# Designing a minibinder against acylphosphatase

Our target is acylphosphatase: MPNSTPQSQLIRAHVFVTGRVQGVGFRYSTVDTASQLGLTGWVRNLPDGRVEAVFEGVRDIVEDMVRWCHAGPPAAVVQDVAVEYEEPEGLRGFEVKRLVK

Our starting binder is: DEDEDEDEDEAIIAAARRAARENSYLRRLFDELGSFRALALSALEDPDLLGYLRDIIGGYSDEEIRRALLRFLEAQ

Structure prediction before any mutation:
């Protein structure tokens, strides 16, 4: 059997999605998809019209999630997906992140 | 006309209630909010949630769903 829980394979992708991506179900579809894939992290709308997300998990699954972001939900028109890889924080769950009030 | 809109609105509400029972993430949102009325209010306040609901139930536009949710809330 391969290593049962290789922690060296956990990664964090920090993603910015540009296009017609707000008000089209992107945040909720992201939570739905990421949760089904077993990823942790969060998603939020930015004031400049982009969607920002963080995905933590197994490399192949995180890469699948980034690939999903290039399409998004049916009503989205994605123009660009910018990705930076970072050290995992050990996030738990997946949520829609609120703006600070 | 108005009768056709009312029939369509009822169909939309029925589809949304069904989705809230059957779709795993929408069911979680329903449980957290506590009622279909609360889910309807949230969807009217949040275009992203409305769009997600539209995609789950299928076959209707944002405007049609919004109209149905408003009629439902007015009848409460």

Every structure and binding outcome that follows is a computational prediction, and none has been measured.

## N23M

We begin with N23M, and predicted binding strength seems far lower than for the starting design. Binder N23 sits in a loop and only grazes target D32, yet with methionine there, the binder has no reliable placement. So light a contact hardly explains the loss. The starting sequence remains our working design.

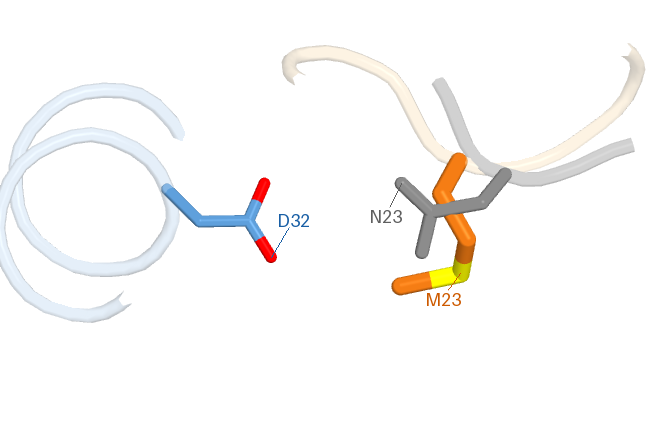
Binder N23M beside target D32, with the old side chain gray, the new one orange and the target residue blue. Dashes in these pictures mark polar contacts in a single prediction; the discussion ignores those that don't recur across predictions.

## D48Y/L49V

In silico, D48Y/L49V should sharply lower affinity. In binder helix 4, D48 hydrogen-bonds to the backbone of target G23, V24, G25 and R27 and forms a salt bridge with that arginine, while L49 rests against target Y28. The variant has no convincing bound arrangement, and we cannot divide the blame from this pair alone.

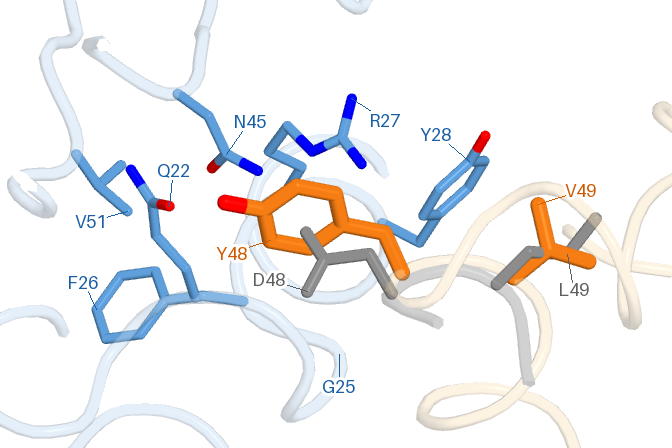
D48Y/L49V laid onto the earlier design's pose, with target residues including G25, R27 and Y28.

## P47D/I56V

The binder with P47D/I56V is predicted to outbind the working design. Both replacements lie in helix 4. P47 leans on target G23, which the aspartate only brushes, and position 56 makes no lasting contact either way. Elsewhere, binder R28 gains a hydrogen bond to the backbone of target F94. That bond may help, but neither replacement can claim the credit alone. We carry both forward.

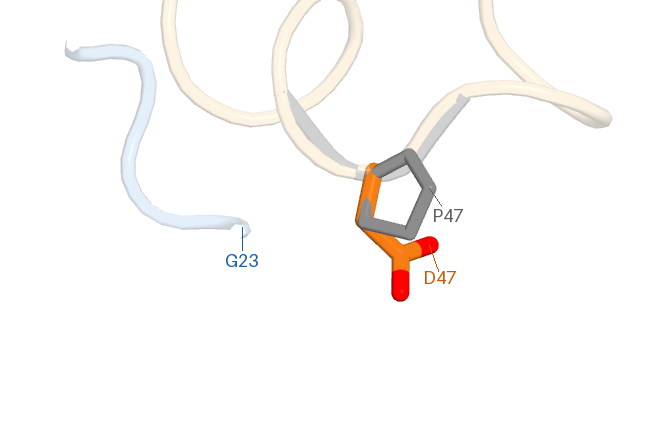
P47D beside target G23.

## Y25V

Taken alone, the Y25V variant may well bind more tightly than the working design, according to the prediction. In binder helix 2, valine meets the same target residues as tyrosine: Y28, V31 and D32. Binder D46, meanwhile, stops packing against target Y28. The contacts offer no clear cause, though a compact hydrophobic side chain may fit this helical surface more easily. We keep V25.

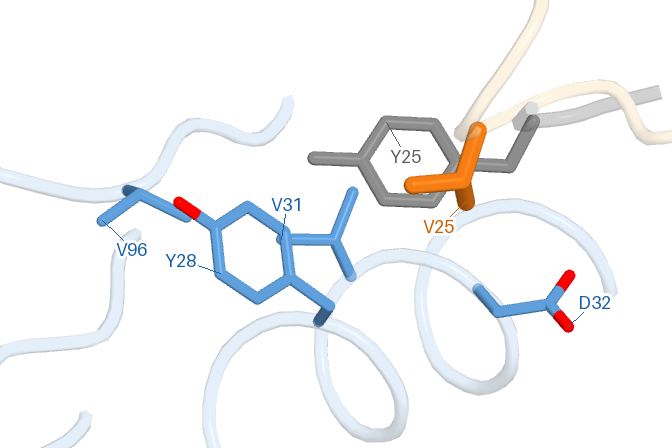
Y25V with target Y28, V31, D32 and V96.

## D55N

Computed binding strength for D55N seems far lower than for the working design. Binder D55, in helix 4, lies against target P74, whereas asparagine only skims target V24, P73 and P74. The two side chains are similar in size, so the lost charge or the looser fit may be responsible.

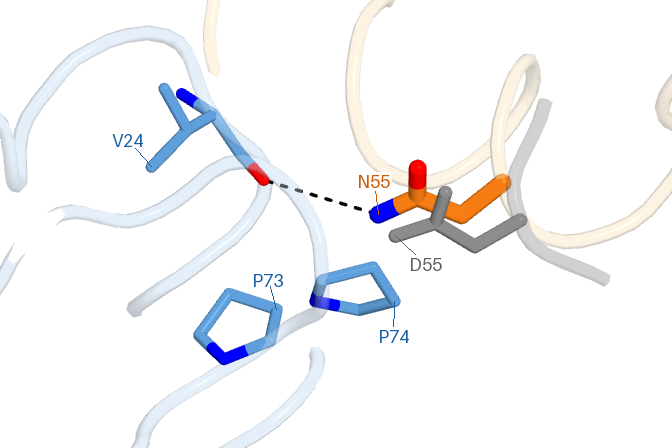
D55N with target V24, P73 and P74.

## L29M/L49F

By calculation, L29M/L49F should lower affinity a great deal. These leucines, in binder helices 2 and 4, both press on target Y28, and so do their replacements. Perhaps flexible methionine or bulky phenylalanine fits that ring less well, but the unchanged contacts leave the question open.

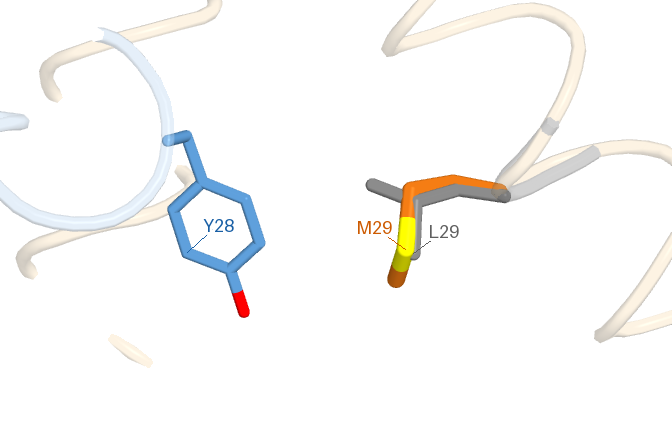
L29M beside target Y28.

## A11E

The binder with A11E is expected to match the working design. Neither side chain at this helix 1 position stays in touch with the target, which probably explains why the added charge is tolerated. We stay with alanine.

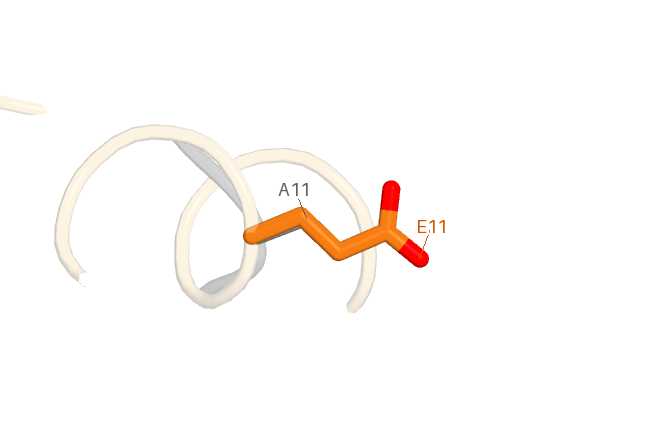
A11E, with no target residue near enough to draw.

## R21E/V25Y

As modelled, the R21E/V25Y variant may well bind much less tightly than the working design. Position 21, in binder helix 1, reverses its charge but holds no target contact before or after. Position 25 returns to tyrosine, still against target Y28, V31 and D32. We have already seen valine favored there, so the reversion probably contributes, while the share due to R21E is unknown.

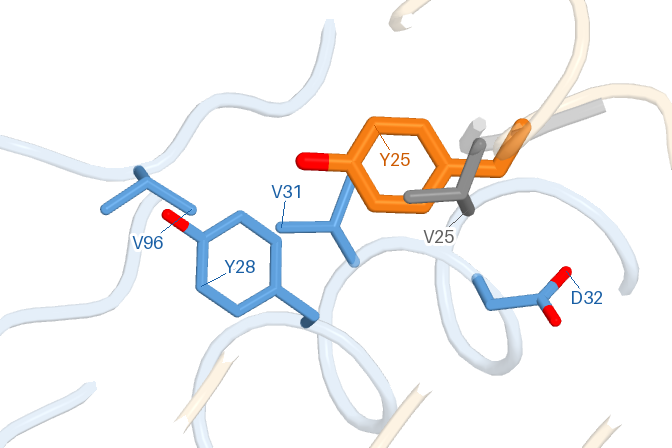
V25Y with target Y28, V31, D32 and V96.

## D46E

For D46E, predicted binding seems far weaker than for the working design. From a binder loop, D46 makes a salt bridge with target R27 and a hydrogen bond to target Y28. Glutamate keeps both and adds packing against that tyrosine, and binder D48 gains a hydrogen bond to target N45. Notice that added contacts need not improve a design. They do not explain this loss, although the longer side chain might strain the loop.

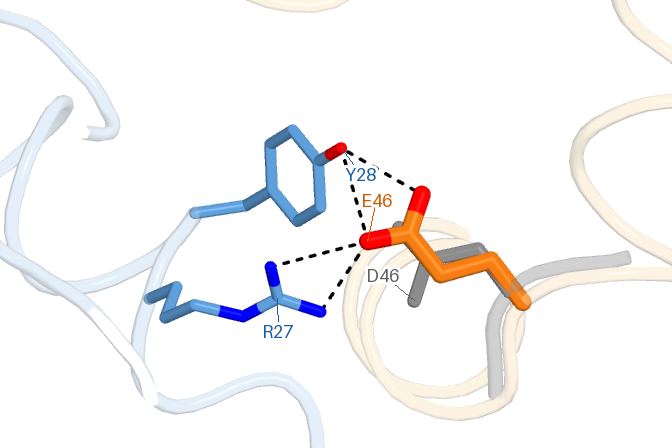
D46E with target R27 and Y28.

## D48Y

In silico, D48Y on its own should greatly reduce affinity. In the working design, binder D48 hydrogen-bonds to the backbone of target G23, V24 and G25 and pairs with target R27. A small carboxylate suits a loop offering backbone amides beside a positive charge. Tyrosine is large and neutral, and with it no dependable complex emerges, even with binder L49 intact.

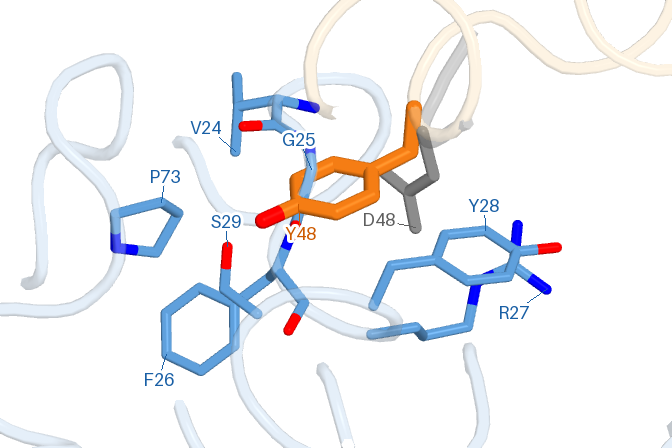
D48Y laid onto the earlier design's pose, with target residues including V24, G25, R27 and Y28.

## R28K/D48S

The binder with R28K/D48S is predicted to underperform the working design by a wide margin. In helix 2, we replace the arginine that reaches the backbone of target F94, and in helix 4, the aspartate that grips the target's glycine-rich loop. The variant's placement is too uncertain to tell us what lysine or serine touches, and either could be at fault.

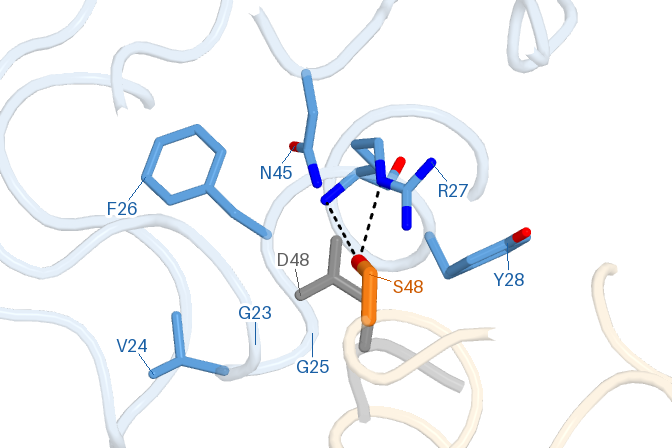
The D48S replacement from this pair, with target residues including G23, V24, G25 and R27.

## D48S

Taken alone, D48S may well bind far less tightly than the working design, the modelling suggests. Again the binder finds no settled position, so the loss does not require R28K. Small serine and large tyrosine both fare poorly at binder position 48, which points to the missing carboxylate more than to size.

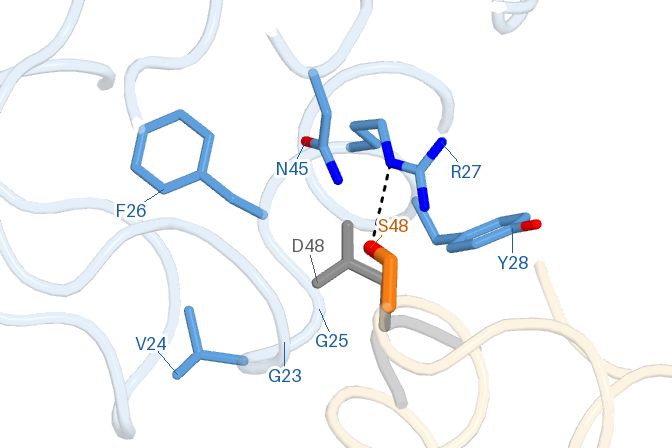
D48S alone, with target residues including G23, V24, G25 and R27.

## N23Y

Modelled binding strength for N23Y seems far below that of the working design. Like asparagine, tyrosine makes only glancing contact with target D32, so the interface gives us little explanation. With methionine also disfavored, we might infer that this binder loop needs asparagine's small size or its backbone preferences.

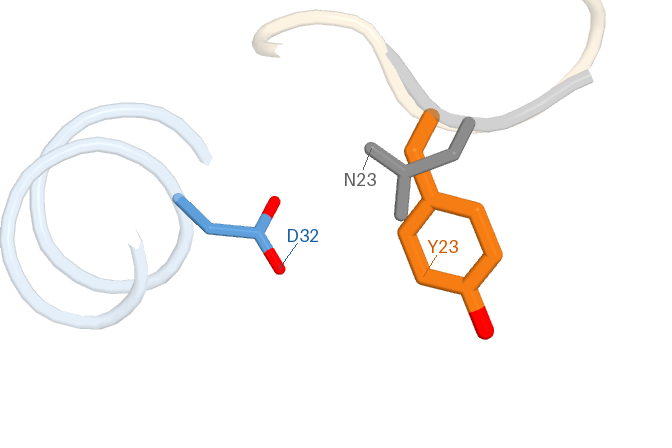
N23Y beside target D32.

## V25W

Computationally, V25W should cut affinity substantially. Tryptophan retains valine's contacts with target Y28, V31 and D32. Around it, binder N23 gains a hydrogen bond to target D32, and binder D46 regains packing against target Y28, but binder L29 loses its hold on that ring. Bulk at position 25 may disturb the neighboring fit, which would agree with tyrosine also trailing valine.

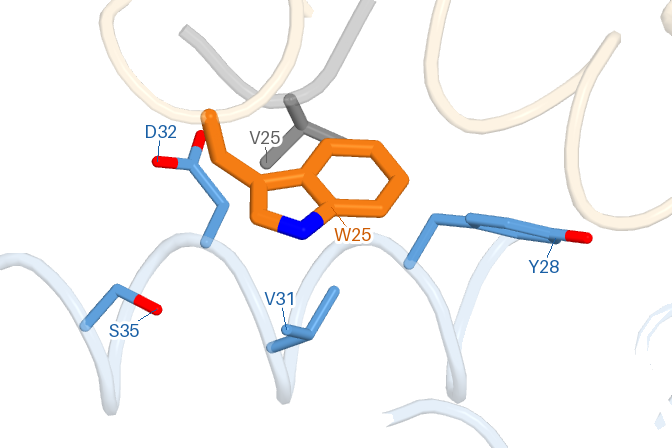
V25W with target Y28, V31, D32 and S35.

## Y52Q

The binder with Y52Q is expected to fall far short of the working design. Y52, in helix 4, lies across target Y28, S29 and D32 and hydrogen-bonds to that aspartate. Glutamine can form hydrogen bonds too, but yields no trustworthy placement. The ring's broad surface and reach probably matter here.

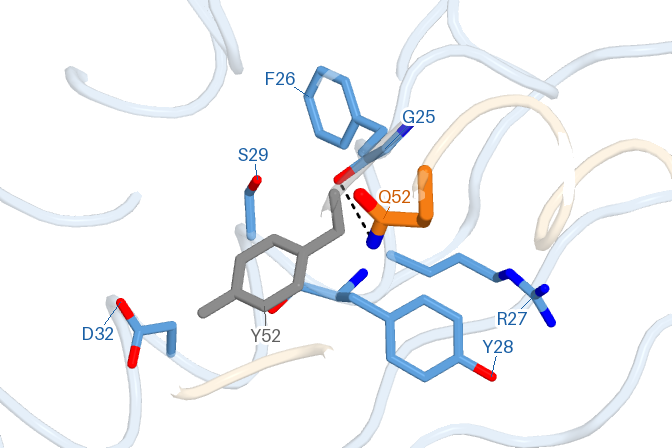
Y52Q with target residues including Y28, S29 and D32.

## G51A

By itself, G51A may well tighten predicted binding relative to the working design. Glycine in binder helix 4 scarcely reaches target G25, while alanine settles against target V24. The added methyl group plausibly supplies a small hydrophobic contact, and it may also steady the helix. We carry A51 forward.

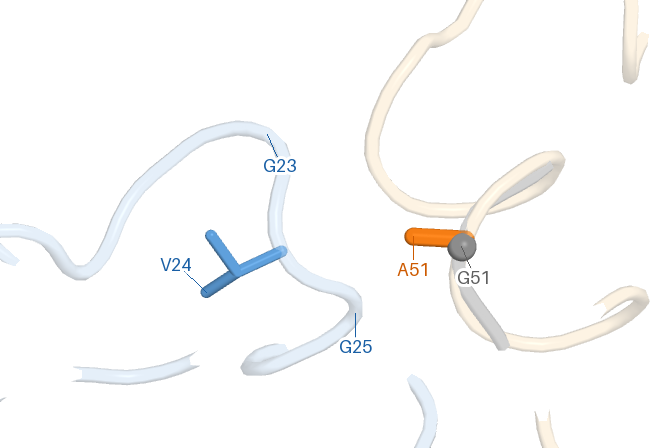
G51A with target G23, V24 and G25.

## E8S

Predicted binding strength for E8S seems about level with the working design. This position in binder helix 1 has no persistent target contact as glutamate or as serine, so its charge appears to matter little. We leave E8 in place.

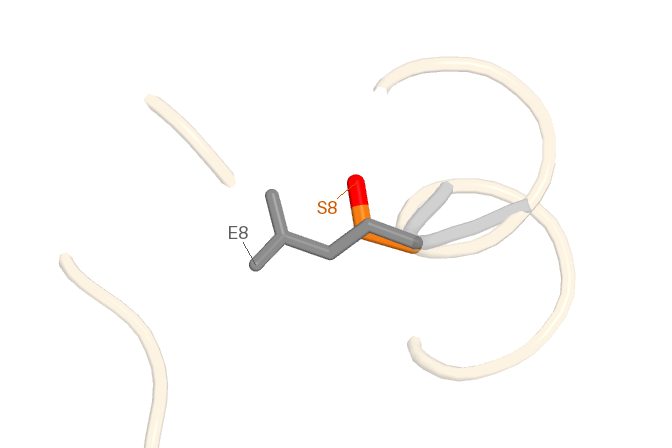
E8S, with no target residue near enough to draw.

## The design with Y25V/P47D/G51A/I56V

Our best design carries Y25V/P47D/G51A/I56V. It is predicted to bind far better than the starting design, with a confidently modelled interface.

Its sequence is: DEDEDEDEDEAIIAAARRAARENSVLRRLFDELGSFRALALSALEDDDLLAYLRDVIGGYSDEEIRRALLRFLEAQ

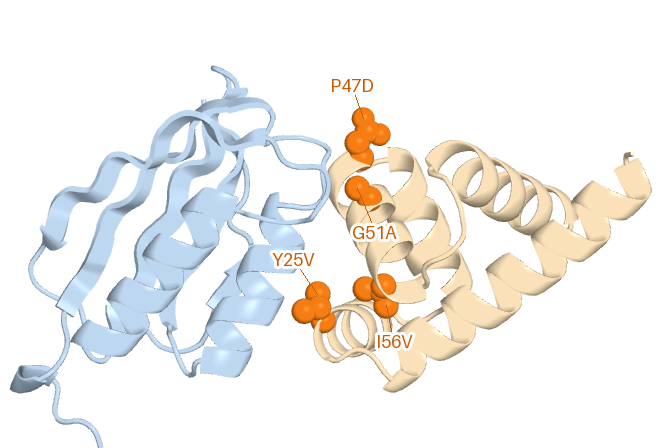
The whole final complex, with the target pale blue, the binder pale orange and the side chains of Y25V/P47D/G51A/I56V as orange spheres.

So what does this target want from a binder? The predictions favor aspartate at binder position 48, facing the backbone of target G23, V24 and G25 and the charge of target R27. They also favor aspartate at 46, against target R27 and Y28, and at 55, beside target P74.

Around target Y28, they prefer a binder with compact valine at 25, leucines at 29 and 49, and tyrosine at 52, which also hydrogen-bonds to target D32. Binder A51 adds a contact with target V24, and binder R28 reaches the backbone of target F94, though its own contribution is untested. Binder D47 and V56 are supported only as a pair.

The predictions advise against aromatic bulk at binder position 25, methionine or tyrosine at 23, the L29M/L49F combination, and giving up either the carboxylate at 48 or the ring at 52. Even D46E and D55N are strongly disfavored, so both the length and the charge of these acidic side chains appear worth preserving.